Researcher: The target is the Stage 0 sporulation protein A homolog from Anoxynatronum, possibly one domain of it: MHREKILVADSSEVSRKKVCDMLNRQGYWTFQATDGAHTLRVARKLKPDLVIIDAGIWGMSAAELGRIIETDNLSTVLYLASQVTPEFLDMIQKRHVYAYLTKPLQSRQMGQILDFAMVNARKIASLTDKVTRLERSLEGRKTVDRAKGLLMDQKQLTEQEAYAYLRRKAMDNGITLEQAAEAIMQQLQPSGNSA
The starting nanobody, numbered sequentially like the target: QVQLQESGGGLVQAGGSLRLSCAASGSISDDYAMGWYRQAPGKEREFVAGILDDDITLYADSVKGRFTISRDNDTVYLQMNSLKPEDTAVYYCAANKLADFNPRGDADYWGQGTQVTVSS

The predicted pose of the binder on its target:
Amino acid sequence: MHREKILVADSSEVSRKKVCDMLNRQGYWTFQATDGAHTLRVARKLKPDLVIIDAGIWGMSAAELGRIIETDNLSTVLYLASQVTPEFLDMIQKRHVYAYLTKPLQSRQMGQILDFAMVNARKIASLTDKVTRLERSLEGRKTVDRAKGLLMDQKQLTEQEAYAYLRRKAMDNGITLEQAAEAIMQQLQPSGNSA
Amino acid sequence: QVQLQESGGGLVQAGGSLRLSCAASGSISDDYAMGWYRQAPGKEREFVAGILDDDITLYADSVKGRFTISRDNDTVYLQMNSLKPEDTAVYYCAANKLADFNPRGDADYWGQGTQVTVSS
């Protein structure tokens, strides 16, 4: 049973409702948007699992809308078109999911493409989380390295002594090594880095 | 801890109107949706309407066109027009962190409920 939320961005009321009805029958929760600005407002608040964007969406180009949604990490984008033109295919090639829907919609085709898109959306979210965690860990290590360098230069310590100093400060204060390094950076560089 | 308090229930004749209110004690995060469920005697609680803001609203099919949900910060309202005897139920305010209003009644916080009775 699907619990995913899908935002359908389509300026044609008839088309938009038909897509939503088909999605509802497959167990999805659906939300609607009528133009590009409306789509962005809803996507930012709702963070849907998928946004289906009609190629003729009003208010901004479908390409720009999809780009913003992906760049801001709001959702996964899937385009919908009546005609598959070379320009439409170029737009799709720039998206995380290399798939699209065509009008008139068929339930089997839509179900298969949605399953593919949802699997990819989950994988992208997982990888993004892993990258974020790795970046934080690397930044923490860079902070420790900078604090060691300052201690070596300003207190005439060897690298081993600077590291021991940081470890002792962390233990004495019940904080992480990274937090101890940040404290030393503030003490030895009260103005910090220039803006 | 968020606590929800409903008001505005009562007795009304069929075809009449009522306006329900729900106020949250304490701050509710901007990413919390608020809404209404109802439970008639001997039936399971069912979703009525939900709102995150003016752009994001949901209605059960049974109330579309008759009920209007609105929200002002941490207070949610349900305007109920063209009431039917089938609308008779205890109406519960609810809040859910994930904007995830499910007809199965999945919510993080619940109010105490307010009785709505629609006479024929």

Modeller: All structures and binding effects here are computed estimates, untested by experiment.

Researcher: Does the nanobody variant I56G/D100N show enhanced predicted affinity over the starting design?

Modeller: No, diminished, with no reliable pose. Glycine removes the CDR2 side chain lying against target F31, V42 and K45. That probably matters more than changing D100, which has no stable partner.

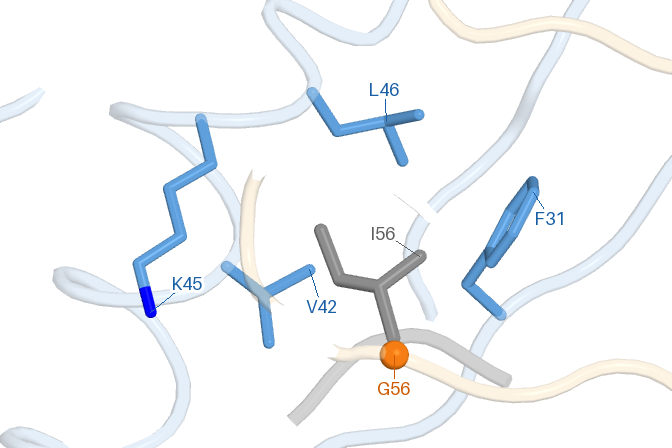
I56G overlaid on the earlier pose near target F31, V42 and K45, with the old side chain gray, the new orange and target residues blue. Each close-up shows one of several predicted models, with close polar atoms joined by dashes; the description keeps to bonds found in a majority of the models.

Researcher: Consider L52F/L58I/P103A. Does it raise, lower or preserve predicted binding?

Modeller: Lowers it, and the placement becomes uncertain. All three original residues touch the target: L52 at K45, L58 at W29 and F31, and P103 at W29. Any of these reshaped side chains could spoil the fit.

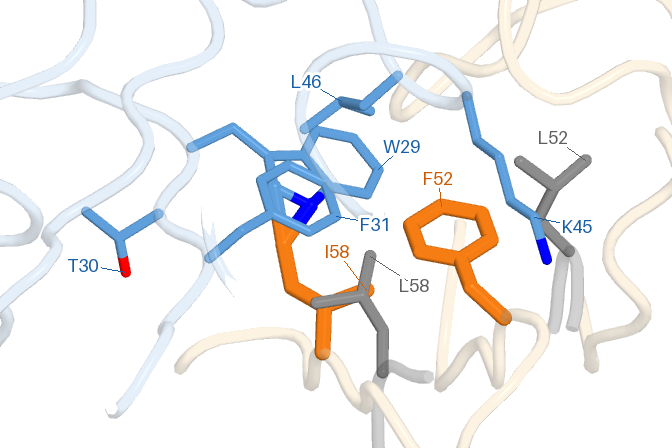
L58I and L52F near target W29, F31 and K45.

Researcher: Is L58F/L98G/D100E a predicted improvement or a regression?

Modeller: An improvement, and it becomes the incumbent. F58 keeps target W29 and F31 and adds K5, while the longer E100 in CDR3 forms a salt bridge to that lysine. G98 gives up only a faint K5 contact. The pose shifts, bringing binder D55 against target V42 and taking P103 off W29. Both the ring and the charge pair plausibly help.

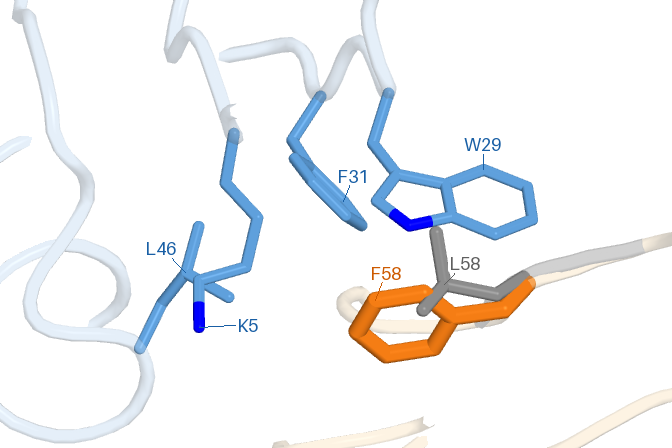
L58F near target K5, W29 and F31, with the old binder overlaid on the new pose.

Researcher: Does I56S/F58L/K97D weaken or strengthen the modelled grip?

Modeller: Weakens it greatly, leaving no dependable pose. K97 has no lasting contact, but I56 covers target F31, V42, K45 and L46. A small polar serine there, plus the loss of the ring at 58, probably strips away much of the hydrophobic interface.

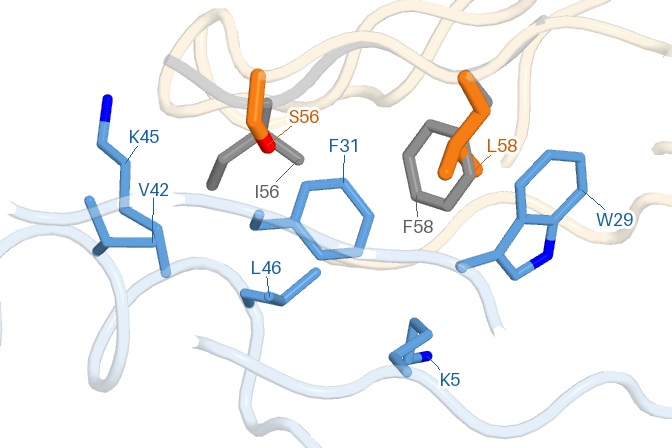
I56S and F58L overlaid on the earlier pose near target W29, F31 and V42.

Researcher: Does F58Y/N102D show enhanced predicted affinity over the incumbent?

Modeller: Yes, enhanced, so both edits carry forward. Tyrosine retains the ring's packing on target K5, W29 and F31, and D102 loses a marginal touch on target M1. These contacts don't explain the gain.

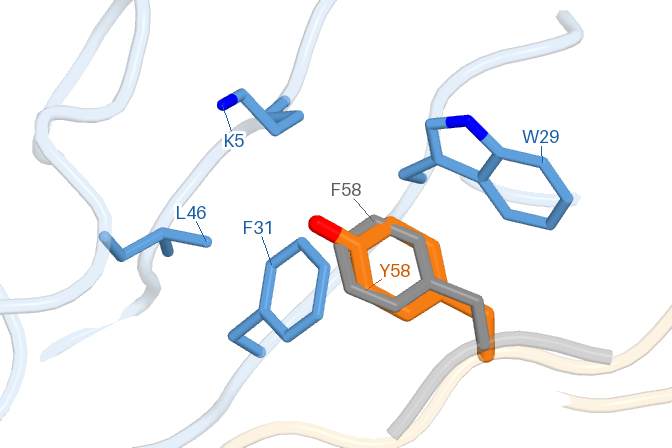
F58Y near target K5, W29 and F31.

Researcher: Consider L52F/I56V/Y58H. What happens to predicted binding?

Modeller: It falls sharply, and the model cannot settle on a pose. Valine shortens the side chain at 56, histidine offers target W29 and F31 a smaller, more polar ring, and phenylalanine adds bulk by target K45. Their effects can't be separated.

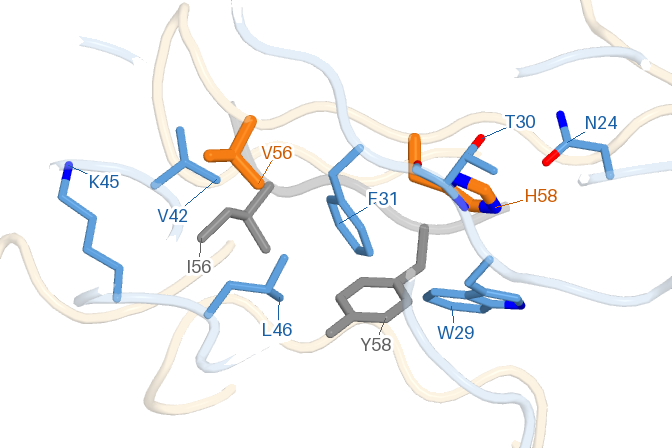
I56V and Y58H near target W29, F31 and V42.

Researcher: Is D53R/I56L an improvement or a regression in the predictions?

Modeller: A large regression, without a credible pose. Arginine puts a positive charge where D53 pairs with target K45, so repulsion is a likely cause. Leucine stays hydrophobic but branches differently from isoleucine, which may also cost something.

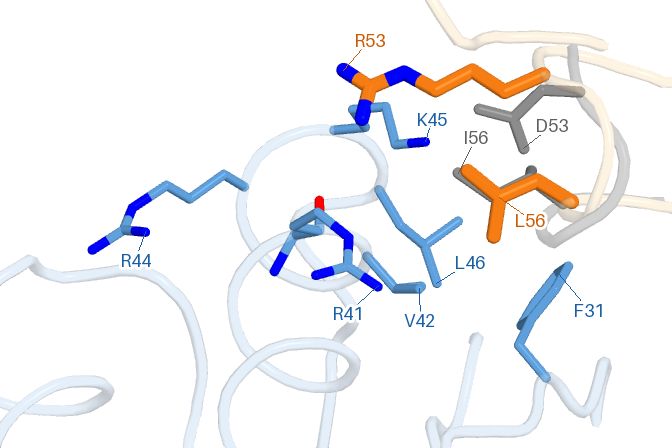
I56L and D53R overlaid on the earlier pose near target F31, V42 and K45.

Researcher: Does D53E/T57K/Y58R weaken or strengthen the expected grip?

Modeller: Weakens it greatly. E53 keeps the salt bridge to target K45, and residue 57 still only brushes F31. R58, however, holds W29 alone, losing K5 and F31. The pose shifts: binder F101 meets W29 and F31, D55 trades V42 for a salt bridge to R41, and framework D61 loses its bridge to target R3. Arginine seems a poor substitute for the ring.

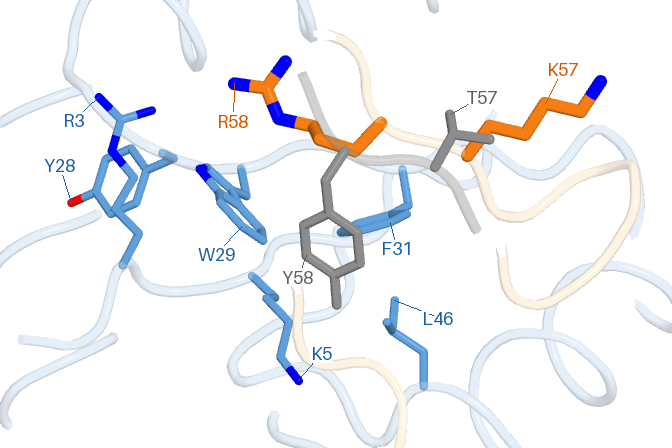
Y58R and T57K near target K5, W29 and F31.

Researcher: Does T57P/Y58L/E100N enhance predicted affinity?

Modeller: No, it is much diminished, with no trustworthy pose. The variant gives up both the ring and the acid that engage target K5. T57 only grazes target F31, but proline could distort the backbone next to I56.

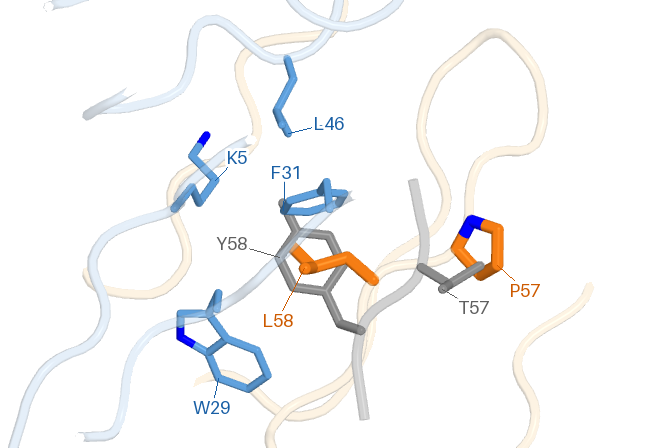
Y58L and T57P near target K5, W29 and F31.

Researcher: Consider S29F/Y58L/E100N. Does it raise, lower or preserve modelled binding?

Modeller: Lowers it steeply, again with an unresolved pose. Binder S29, in CDR1, has no consistent target contact. The drop recurs without proline, which points toward the shared Y58L and E100N.

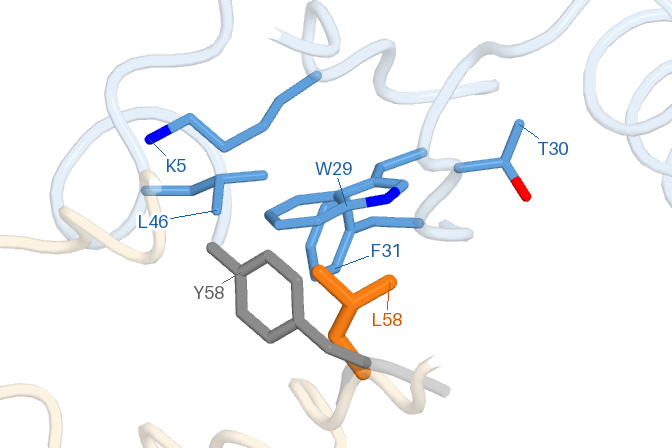
Y58L near target K5, W29 and F31.

Researcher: Is D55Y/I56R/Y59I a predicted improvement or a regression?

Modeller: A severe regression, with no reliable placement. D55 hydrogen-bonds to target H38 and rests against V42, where tyrosine may be too bulky. Arginine at 56 brings charge to a largely nonpolar patch beside target K45. Y59 merely skims target W29.

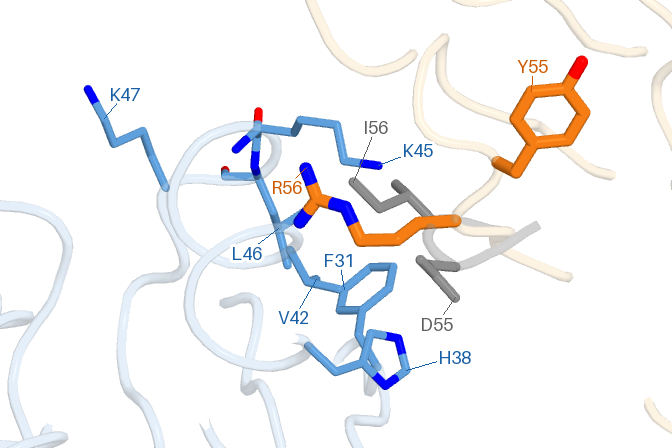
I56R and D55Y overlaid on the earlier pose near target H38, V42 and K45.

Researcher: Does D53W/D55Y/Y58R weaken or strengthen the computed grip?

Modeller: Weakens it greatly, and no convincing pose emerges. The acids facing target K45 and H38 become large neutral rings, while the ring on W29 and F31 turns into a cation. Each plausibly mismatches its partners.

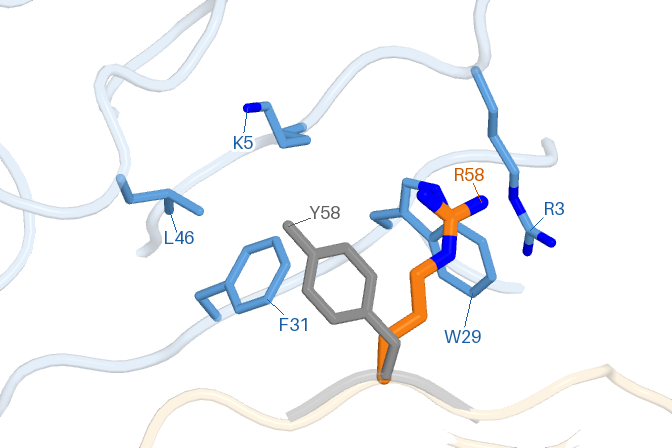
Y58R overlaid on the earlier pose near target K5, W29 and F31.

Researcher: Does T57L/Y58M/A99W show enhanced predicted affinity?

Modeller: No, diminished. W99 goes from alanine's faint contacts to packing on target K5, W29, F31 and L46, with a backbone hydrogen bond to K5. But M58 touches only W29 and T30, and in the shifted pose binder D55 leaves H38 and V42 for R41. L57 stays peripheral. Tryptophan appears to take over the patch at the expense of the CDR2 fit.

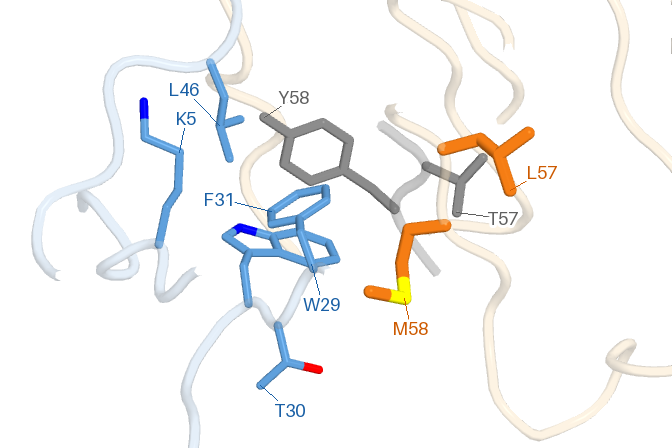
Y58M and T57L near target W29, T30 and F31.

Researcher: Consider D55S/Y59F. Does predicted binding rise, fall or hold?

Modeller: It falls. Serine keeps the hydrogen bond to target H38 but no longer reaches V42, while F59 skims W29 as tyrosine does. The lost packing, or the lost negative charge near a basic helix, is the likelier cause.

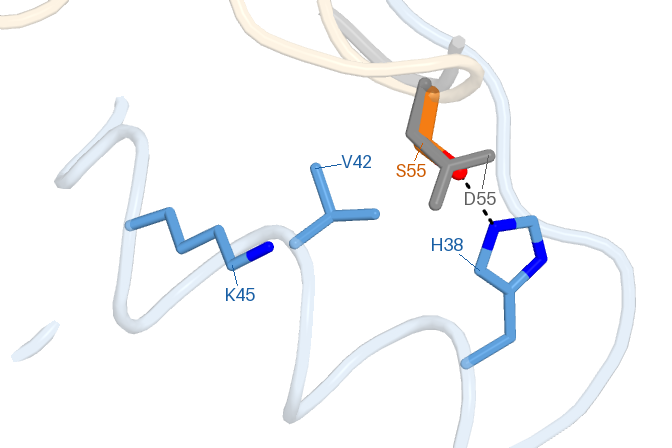
D55S near target H38, V42 and K45.

Researcher: Is D54E/T57I/Y58F a modelled improvement or a regression?

Modeller: An improvement, and the new incumbent. F58 keeps target K5, W29 and F31, I57 only brushes F31, and residue 54 still has no stable partner. Binder A99 gains a backbone hydrogen bond to K5, which may help, though no single edit can be credited. The tyrosine hydroxyl looks dispensable.

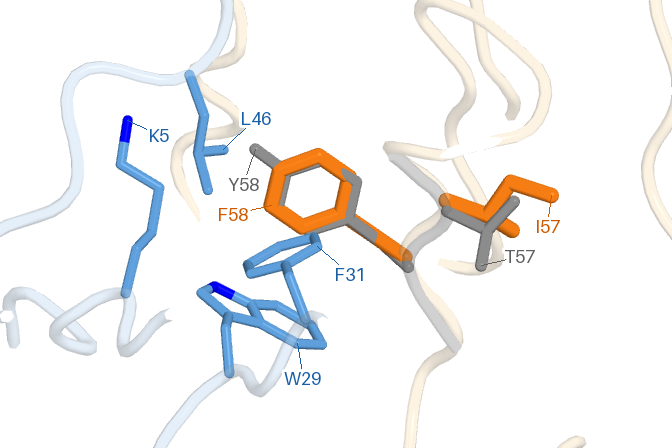
Y58F and T57I near target K5, W29 and F31.

Researcher: Does D55S/I56R/F58L weaken or strengthen the predicted grip?

Modeller: Weakens it greatly, leaving the pose in doubt. Three neighboring contacts change: the acid at target H38, the isoleucine against V42 and L46, and the ring on W29 and F31. Charge and smaller side chains probably undermine the packing together.

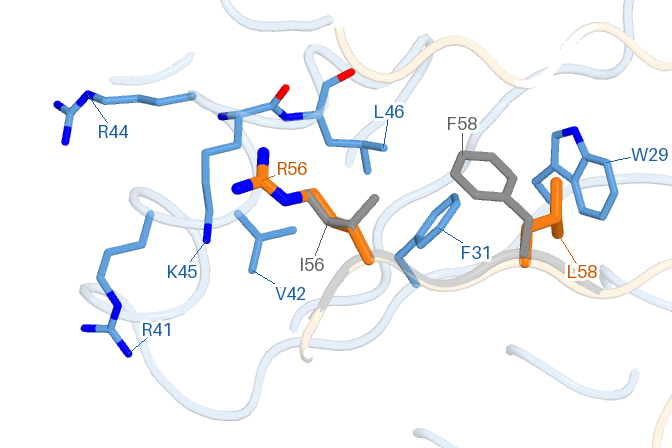
I56R and F58L overlaid on the earlier pose near target W29, F31 and V42.

Researcher: Does I57T/F58L/E100N enhance expected affinity over the incumbent?

Modeller: No, it is much diminished. L58 keeps target W29 and F31 but loses K5, and N100 merely grazes that lysine. Residue 57 remains marginal. Binder D61 also loses target R3, and gains elsewhere, including a D55 salt bridge to target R41, don't compensate. This suggests that holding K5 matters.

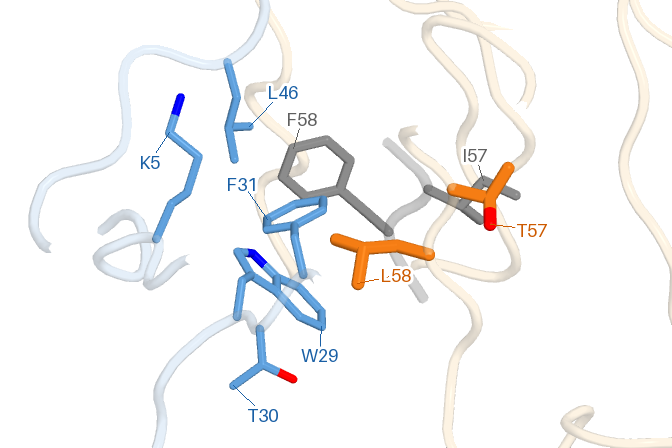
F58L and I57T near target K5, W29 and F31.

Researcher: Consider D53Q/D55S/R104L. Does it raise, lower or preserve predicted binding?

Modeller: Lowers it sharply, with no dependable pose. Glutamine cannot form the salt bridge to target K45, and serine removes another acid facing that helix. R104 hardly touches target M1, so the lost acids are the likelier explanation.

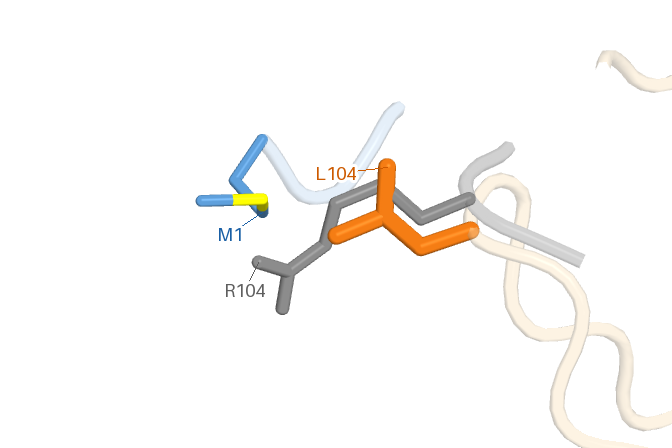
R104L overlaid on the earlier pose near target M1.

Researcher: Which design is best overall?

Modeller: The one carrying D54E/T57I/L58F/L98G/D100E/N102D relative to the start. It has a confidently modelled interface and far better predicted binding: QVQLQESGGGLVQAGGSLRLSCAASGSISDDYAMGWYRQAPGKEREFVAGILDEDIIFYADSVKGRFTISRDNDTVYLQMNSLKPEDTAVYYCAANKGAEFDPRGDADYWGQGTQVTVSS

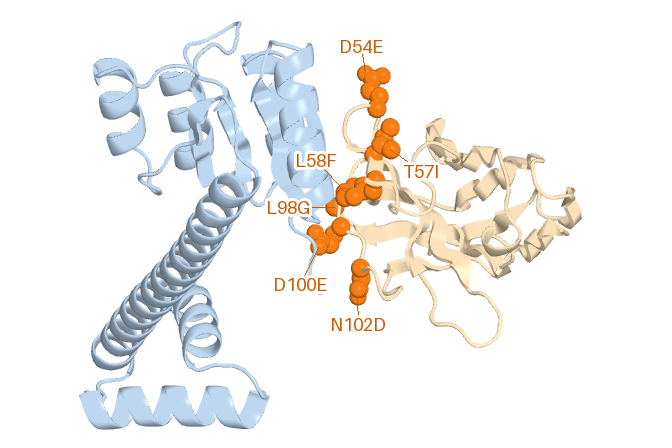
The whole final complex, target pale blue and binder pale orange, with side chains that differ from the start as orange spheres.

Researcher: What does this target want from a binder?

Modeller: The predictions favor a hydrophobic center surrounded by acids. Binder 58 suits phenylalanine or tyrosine, spanning target K5, W29 and F31, with framework F47 also on W29. Binder 56 suits isoleucine, against target F31, V42, K45 and L46. Around them, D53 pairs with target K45, E100 with K5 and D61 with R3. D55 hydrogen-bonds to target H38 and packs on V42, while the small A99 meets L46 and bonds to K5 through its backbone.

The predictions disfavor replacing I56, putting anything tried other than phenylalanine or tyrosine at 58, and removing the acids at 53, 55 or 100. Extra contacts from a bulky residue at 99 are no guarantee of a gain. Every variant combines edits, so these preferences remain inferences.